# Editing a nanobody against a Clostridium DUF3343 protein

A phenylalanine on a β-strand is the only aromatic residue in the binding site of our target, a DUF3343 domain-containing protein from Clostridium. Beside it lie several isoleucines, a helix bearing both charges and the tail of the chain. The binder is a 117-residue nanobody. Every structure here is a prediction, and every reported effect is computed from the predicted interface, not measured.

Target sequence: METYENEFIIVFQSYNQAMLLYSELIKMGCKVQMVSTPCNLTKGCSQSITFSTIDIRKIIDALENNNMKVAGIYKIIKNNNYVNYIPIQRA

Starting nanobody: QVQLAESGGGLVQPGGSLRLSCSASGGVNYIILMGWYRQAPGKQRELVASIYAITDDETNYADSVKGRFTISRDNVEKRVYLEMNNLKPEDTAVYYCNARLIYRSYWGQGTQVTVSS

This is the structural model for those sequences.
Amino acid sequence: METYENEFIIVFQSYNQAMLLYSELIKMGCKVQMVSTPCNLTKGCSQSITFSTIDIRKIIDALENNNMKVAGIYKIIKNNNYVNYIPIQRA
Amino acid sequence: QVQLAESGGGLVQPGGSLRLSCSASGGVNYIILMGWYRQAPGKQRELVASIYAITDDETNYADSVKGRFTISRDNVEKRVYLEMNNLKPEDTAVYYCNARLIYRSYWGQGTQVTVSS
Repeated sequence: METYENEFIIVFQSYNQAMLLYSELIKMGCKVQMVSTPCNLTKGCSQSITFSTIDIRKIIDALENNNMKVAGIYKIIKNNNYVNYIPIQRA
Repeated sequence: QVQLAESGGGLVQPGGSLRLSCSASGGVNYIILMGWYRQAPGKQRELVASIYAITDDETNYADSVKGRFTISRDNVEKRVYLEMNNLKPEDTAVYYCNARLIYRSYWGQGTQVTVSS
């Protein structure tokens, strides 16, 4: 597979939620990154987690195991001068 | 919510073939994976095959069906197929279509596959 150039981003409802999930994902061996939340996705929480297709099942399991509902999960679509975020979680 | 409709089950002799079909409707844009599970009498439901619906069509198979079964999908209609070849009596089970979203799964009603002489 081409990359850990991550295709998905999780936006959290709180900093605590972000830290909890990040800790769990690292324990599960995921290749995730903690990043600043893009401005167009939030006005609240400043931290997000990016992940790739390789870890999507572990992400789902971690959310389920922690009964965690995040603010949003998006597929990142990059074009030449443009980044778009497509929701993959129902509102 | 997602609704799943299965078809294609039936009675077939050992060594025969069947093609199962499952169509999804409703909130189909949020489906992460689609797949087939099966449950034989007295046994737990087990994964047979799955395919990603939101990225490349990466597939996963149970060891017991590798080389005999093939999963594929029609992205336009959110339809998934299971081609079952060289069927064995051990494949006899109710086969269920599954659609996995981030927080929940949806299941079809099941279709019976019986492999018998």

Numbering is sequential along each chain, with no antibody scheme. Edits always refer to the binder, and each candidate is compared with the working design, the best so far.

At the start, the binder's CDR1 loop sets Tyr30 against the target's tail and Ile32 against target Ile56, Ile60 and Ile88. In CDR2, binder Ile54 and Thr55 meet target Phe8. CDR3 reaches the target through Arg100, Ile102 and Tyr103.

Candidate 1. The likely effect of Y30R/L33D is that binding gets much weaker. In the working design, binder Tyr30 lies against target Ile88, Gln89 and Arg90, while binder Leu33 grazes target Arg57. The candidate has no reliable pose, so its contacts are unknown. Replacing a flat ring with a positive charge near target Arg90 may be costly, but so may the new aspartate.

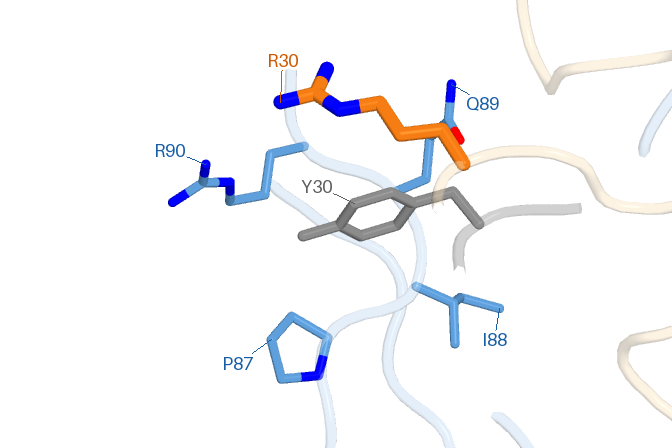
Y30R beside target Pro87, Ile88, Gln89 and Arg90, with the old side chain gray, the new one orange and the target's residues blue. These views use one predicted model apiece and draw its polar contacts as dashes; the text follows the consensus of the predictions, so the two can differ.

Candidate 2. For G27D/Y30D, the prediction is strongly affinity-reducing. Both CDR1 positions lie near target Arg90, which binder Gly27 only brushes. Aspartates might seem natural partners for it, yet no dependable complex emerges. Aspartate cannot cover the tail as tyrosine does, and losing glycine may also restrict the loop's shape.

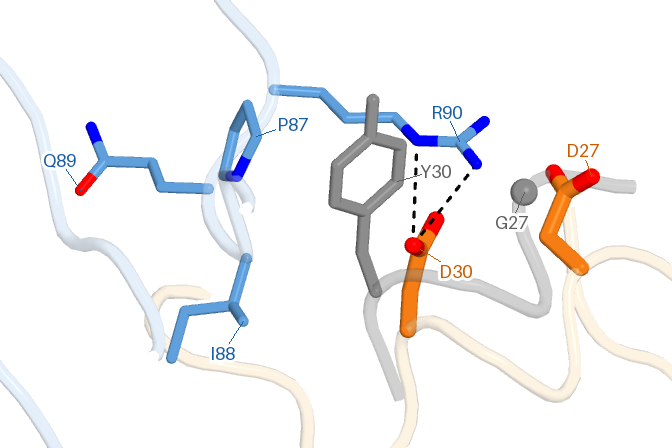
G27D and Y30D with target Pro87, Ile88, Gln89 and Arg90.

Candidate 3. With Y30R/Y52L/A53L on the binder, predicted affinity falls far below that of the working design. Binder Arg30 retains only target Gln89 from the tyrosine's partners. Binder Leu52 still meets target Thr53 and Ile56, and position 53 makes no steady contact before or after. Binder Arg100 gains a salt bridge to target Asp61, but binder Ile54 loses its backbone hydrogen bond to target Lys75, and binder Tyr103 stops resting on target Gln89. These losses apparently outweigh the new ion pair.

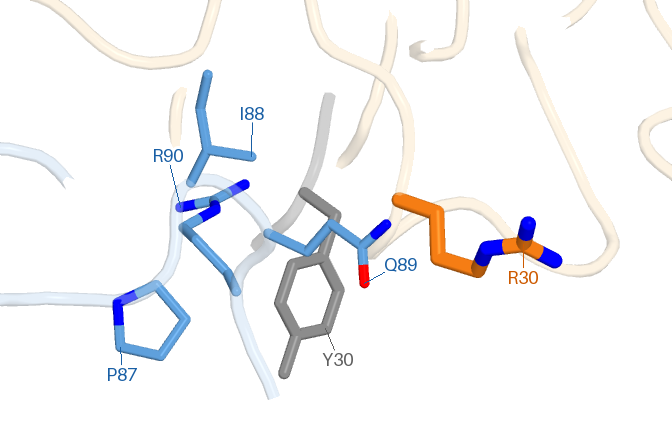
Y30R with target Pro87, Ile88, Gln89 and Arg90.

Candidate 4. I32S/E58Y/Y103G leads to a large predicted affinity loss. Binder Ile32 had covered the target's isoleucine patch. Binder Tyr103 had lain against target Leu63, Lys69 and Gln89, hydrogen-bonding to Gln89 and the Val70 backbone, while binder Glu58 only skimmed target Thr53. Serine and glycine remove much nonpolar surface, which plausibly explains why the candidate cannot be placed with confidence.

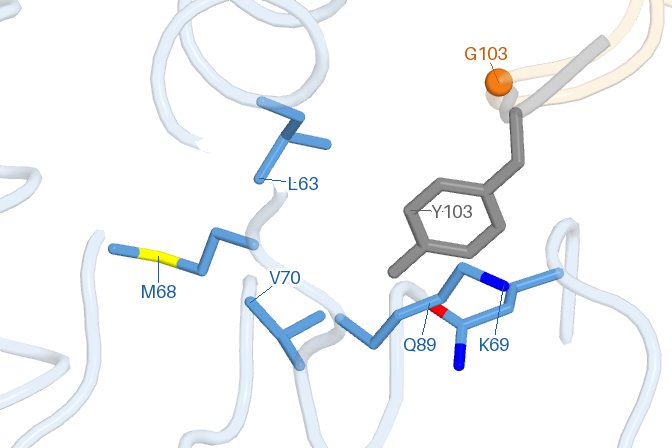
Y103G, laid onto the earlier design's pose, with target Leu63, Met68, Lys69, Val70 and Gln89.

Candidate 5. Carrying Y30R/L101R, the binder is expected to bind far worse than the working design. Binder Leu101 in CDR3 has no lasting target contact to lose, whereas Tyr30 again gives up its ring. No trustworthy pose results. Added positive charge near target Arg90 could be repulsive, though the edits cannot be judged separately.

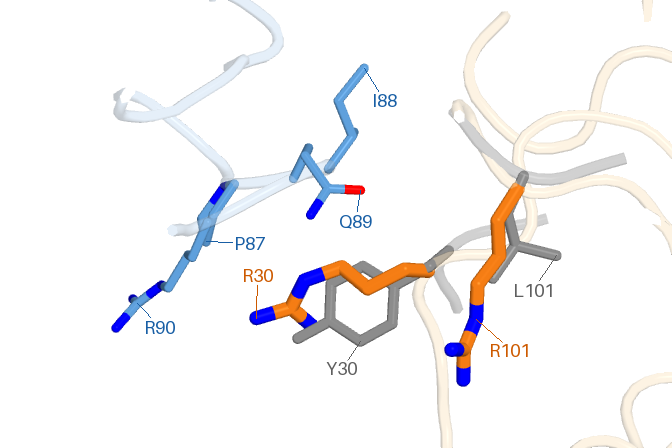
Y30R and L101R with target Pro87, Ile88, Gln89 and Arg90.

Candidate 6. The computed outcome of S50N/L101T/I102Y is a large loss of binding. Binder Ser50 and Leu101 have no steady partners, but binder Ile102 nestles against target Ile73 and Ile88. A longer, polar-tipped tyrosine may fit that greasy spot poorly. With the pose uncertain, this remains a guess.

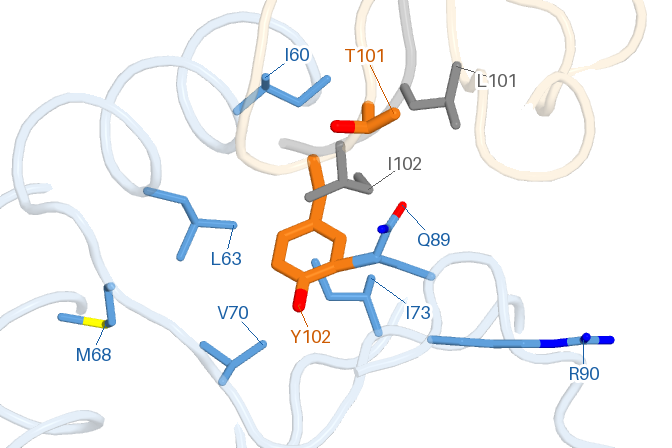
I102Y and L101T near target Ile60, Leu63, Ile73, Gln89 and Arg90.

Candidate 7. Y52S/T55F/L101W is likely to make binding much weaker. The edits remove the binder ring that lies on target Thr53 and Ile56, put a ring where binder Thr55 meets target Phe8 and Thr53, and enlarge position 101. Phenylalanines can stack, but no credible pose appears here, perhaps because position 55 has little room.

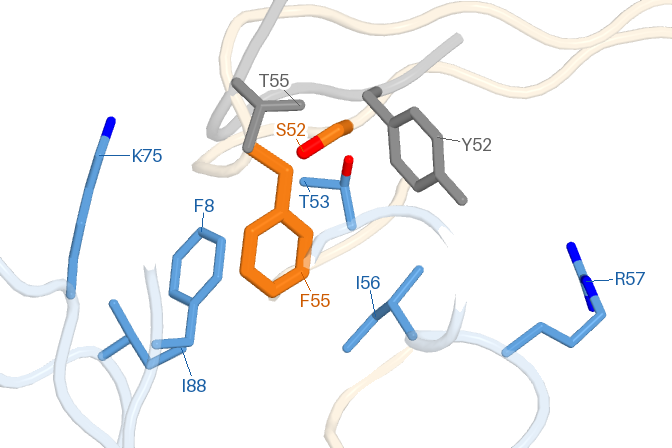
T55F and Y52S near target Phe8, Thr53, Ile56 and Arg57.

Candidate 8. G27A/I102V/Y103R is predicted to reduce affinity sharply, and the binder finds no settled position. Alanine stiffens CDR1, and valine shortens the side chain facing target Ile73 and Ile88. The largest chemical change is at binder position 103, where a flexible positive charge may substitute poorly for a ring lying between target Leu63 and Lys69.

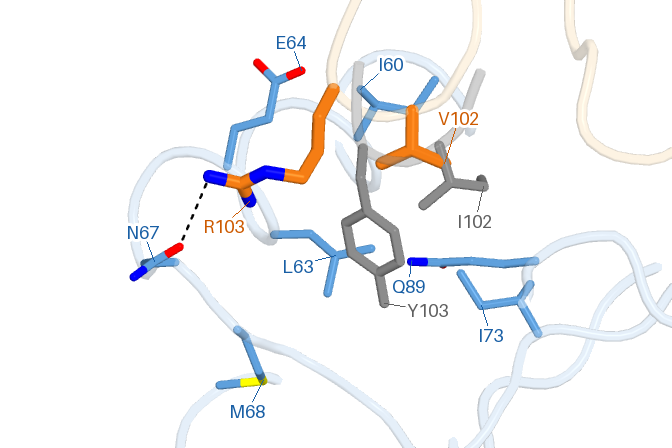
Y103R and I102V near target Ile60, Leu63, Glu64, Ile73 and Gln89.

Candidate 9. With L33N/Y52N/T55W, expected affinity drops far below that of the working design. Asparagines replace the binder's leucine near target Arg57 and its tyrosine on target Thr53 and Ile56, while tryptophan adds bulk beside target Phe8. Crowding is again possible, but the pose is too doubtful to show it.

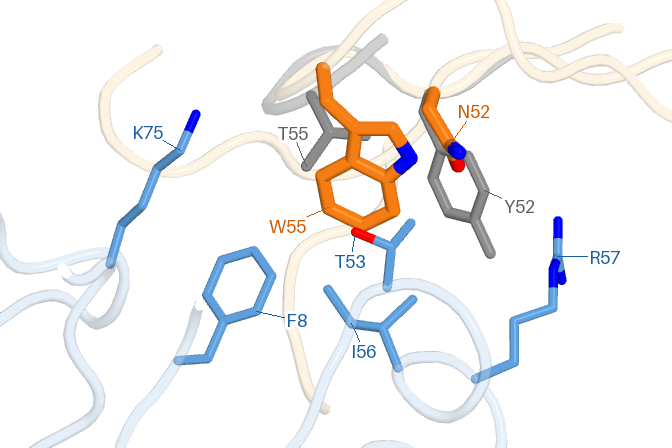
T55W and Y52N, laid onto the earlier design's pose, near target Phe8, Thr53, Ile56 and Lys75.

Candidate 10. Y52F/T55Y gives a predicted affinity loss, clear though milder than those above. Binder Phe52 keeps the tyrosine's contacts with target Thr53 and Ile56. Binder Tyr55 keeps target Thr53 but leaves Phe8 for Glu7 and Lys75. Trading a snug nonpolar contact for charged neighbours may be the cost, although the hydroxyl removed at position 52 could also matter.

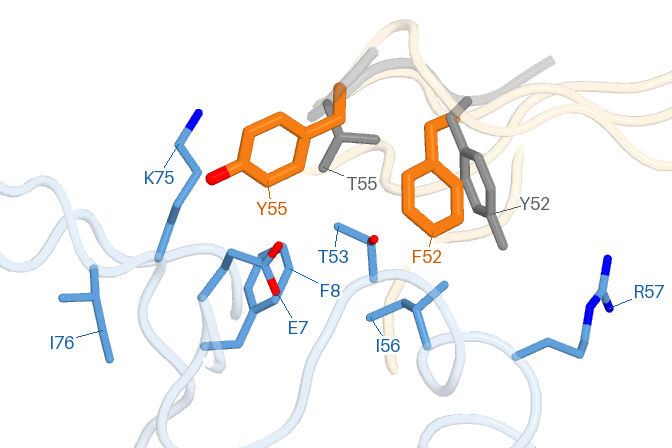
T55Y and Y52F near target Glu7, Phe8, Thr53, Ile56 and Lys75.

Candidate 11. Carrying I54V/L101F/Y103W, the binder is modelled as binding far worse, with no convincing pose. These swaps look conservative. However, valine shortens the binder side chain on target Phe8, and tryptophan lacks the hydroxyl with which Tyr103 probably bonds to the target's Val70 backbone. Phenylalanine replaces a leucine with no regular partner.

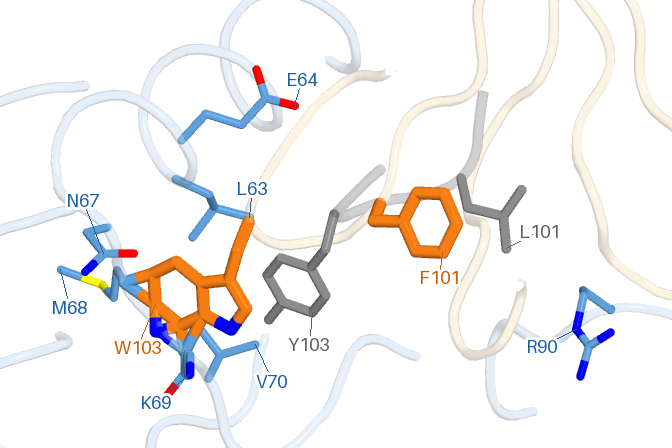
Y103W and L101F near target Leu63, Lys69, Val70 and Arg90.

Candidate 12. The predicted outcome of Y52N/I102F is a steep loss of binding. Binder Asn52 exchanges the ring's packing for a hydrogen bond to the target's Thr53 backbone. Binder Phe102 adds target Ile56 and Ile60 to Ile73 and Ile88. Binder Leu33 also reaches target Ile60, and binder Glu58 pairs with target Arg57. Yet binder Ile54 loses its bond to target Lys75, and binder Thr55 leaves target Phe8. The new contacts may come at the price of unseating CDR2.

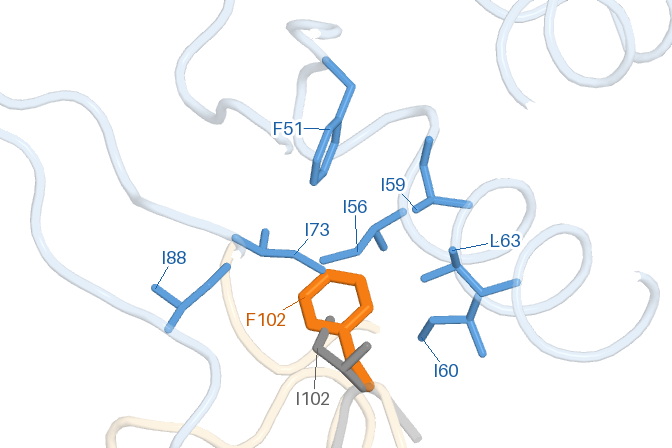
I102F among target Phe51, Ile56, Ile59, Ile60, Leu63, Ile73 and Ile88.

Candidate 13. The likely effect of Y52T/E58D/L101Y is that binding gets stronger. Binder Thr52 only grazes the target helix, but Asp58 now rests on target Thr53 and holds target Arg57 through a salt bridge and a backbone hydrogen bond. Binder Ser50 and framework Asn60 also engage that arginine. Binder Tyr101 has no steady partner, and Tyr103 stops packing against target Gln89. Smaller side chains at 52 and 58 may together let CDR2 close around the arginine. All three edits enter the working design.

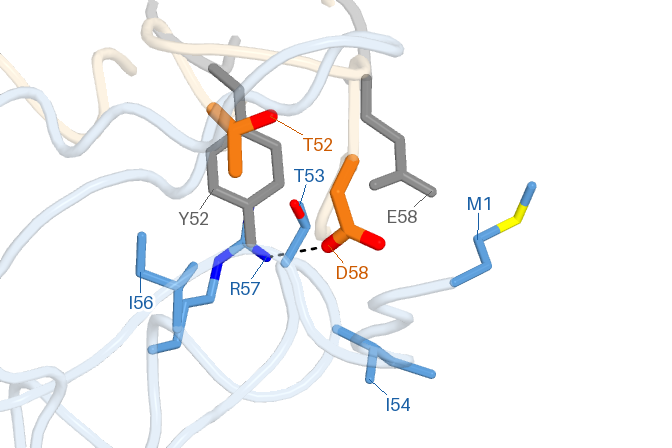
Y52T and E58D near target Thr53, Ile54, Ile56 and Arg57.

Candidate 14. For Y30R/R100L, the prediction is strongly affinity-reducing. Binder Tyr30 now spans target Pro87 through Arg90, and binder Arg100 lies on target Ile60 while forming a salt bridge with Glu64. Leucine cannot supply that charge. Giving up both interactions probably accounts for the lack of a reliable pose.

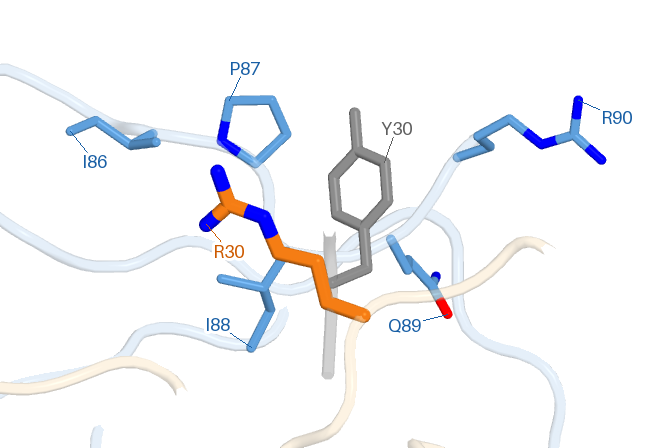
Y30R with target Ile86, Pro87, Ile88, Gln89 and Arg90.

Candidate 15. With Y30I/R100K on the binder, predicted affinity is greatly decreased. Binder Ile30 touches only target Ile88, and Lys100 holds neither target Ile60 nor Glu64. Binder Leu33 picks up target Ile60, and binder Ile102 and Tyr103 meet target Gln89, but Tyr103 leaves target Leu63. Preserving nonpolar character at 30 and charge at 100 seems insufficient without the original shapes.

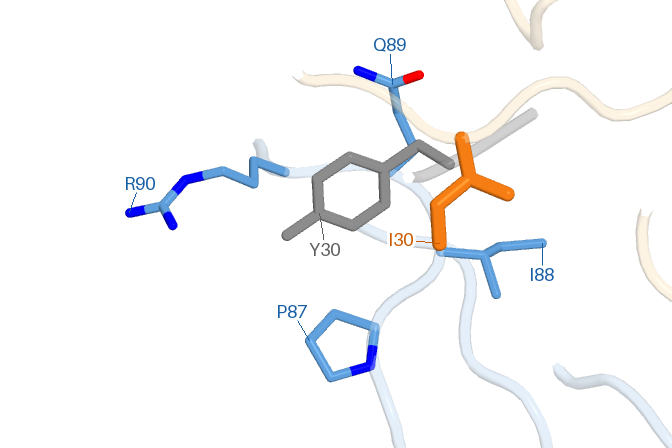
Y30I with target Pro87, Ile88, Gln89 and Arg90.

Candidate 16. D58E/I102M/R104W brings a large predicted affinity loss and an unresolved pose. Glutamate lengthens the binder acid paired with target Arg57, methionine replaces the branched side chain on target Ile73, and tryptophan replaces an arginine with no stable contact. Altered fit at 58 or 102 is plausible, but no contacts can confirm it.

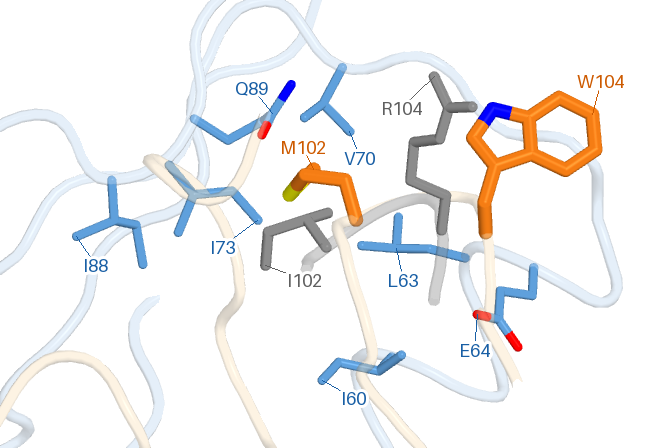
I102M and R104W near target Ile60, Leu63, Val70, Ile73 and Gln89.

Candidate 17. Carrying Y30D/T55W/Y106Q, the binder is expected to bind far worse. Binder Asp30 merely brushes target Ile88, and binder Ile32 loses that residue. Binder Trp55 keeps target Phe8 and adds Lys75, binder Ile102 gains target Gln89, and position 106 still has no steady partner. Since the Phe8 contact survives, the uncovered tail is the likelier cause.

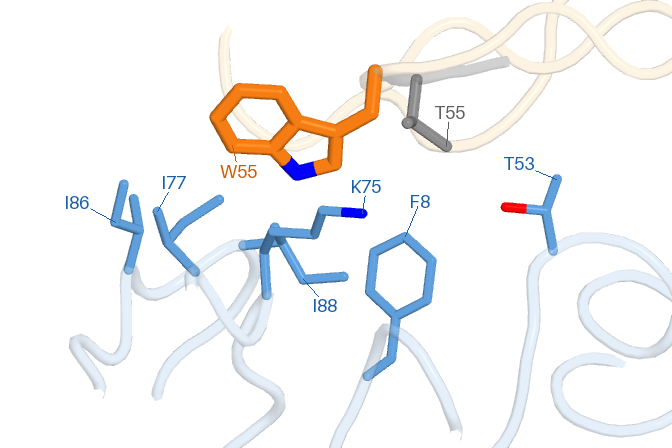
T55W near target Phe8, Thr53, Lys75, Ile77, Ile86 and Ile88.

Candidate 18. The computed outcome of S50N/Y101E is a gain in binding. Binder Asn50 keeps a hydrogen bond to target Arg57, though the serine's backbone bond disappears. Unlike the tyrosine, binder Glu101 lies against target Arg90 and forms a salt bridge with it. The backbone of binder Gly27 also bonds to that arginine, and binder Ile102 gains target Gln89. Charge pairing at the tail is the likeliest explanation, though neither edit is tested alone. Both enter the working design.

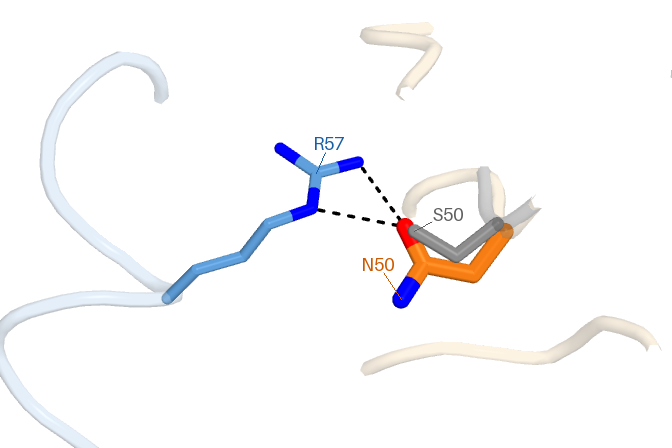
S50N beside target Arg57.

Candidate 19. D58N/T59A is likely to make binding neither stronger nor weaker. Binder Asn58 keeps target Thr53 and the backbone bond to target Arg57, replacing the salt bridge with a hydrogen bond. Binder position 59 still only skims that arginine, while binder Asn50 gains a backbone bond to it. Neutral hydrogen bonds apparently serve about as well as charge here. The working design stays unchanged.

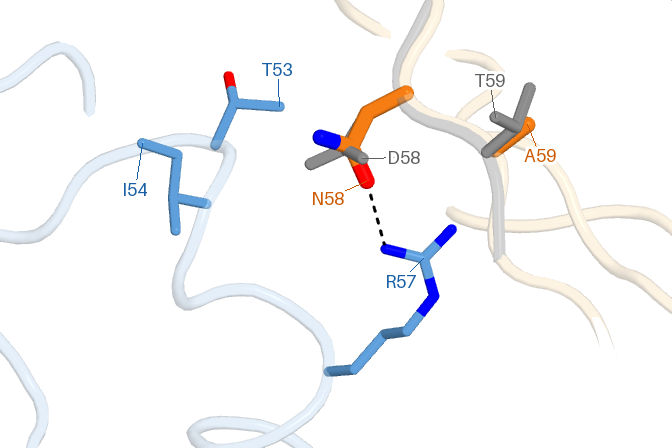
D58N and T59A near target Thr53, Ile54 and Arg57.

The best design overall is candidate 18, which differs from the start by S50N/Y52T/E58D/L101E. It has a confidently modelled interface and is predicted to bind far better than the starting nanobody.

Final nanobody: QVQLAESGGGLVQPGGSLRLSCSASGGVNYIILMGWYRQAPGKQRELVANITAITDDDTNYADSVKGRFTISRDNVEKRVYLEMNNLKPEDTAVYYCNAREIYRSYWGQGTQVTVSS

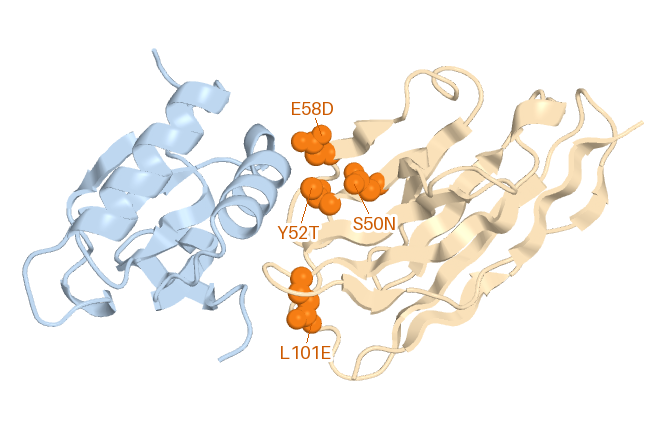
The whole final complex, with the target pale blue, the binder pale orange and the side chains that differ from the start as orange spheres.

What does this target want? Every candidate combines edits, so preferences at single positions are inferences. The predictions favor partners for two target arginines. Arg57 suits a compact polar CDR2, with binder Thr52 leaving room, Asn50 and Asn60 alongside, and aspartate or asparagine at 58. Arg90 suits glutamate at binder position 101 and a backbone bond from Gly27.

They also favor keeping the original core: binder Tyr30 across the target's tail, Ile32 and Ile102 on its isoleucines, and Ile54 and Thr55 against its Phe8, with the backbone bond to its Lys75 intact. Binder Arg100 supplies the partner for target Glu64, and binder Tyr103 offers a ring to target Leu63 and Lys69 and a hydrogen bond to the Val70 backbone.

The predictions argue against replacing Tyr30, Arg100 or Tyr103, even with similar residues, and against aromatic bulk at binder positions 55 and 102. Extra contacts are no reason to accept an edit when the established ones come apart.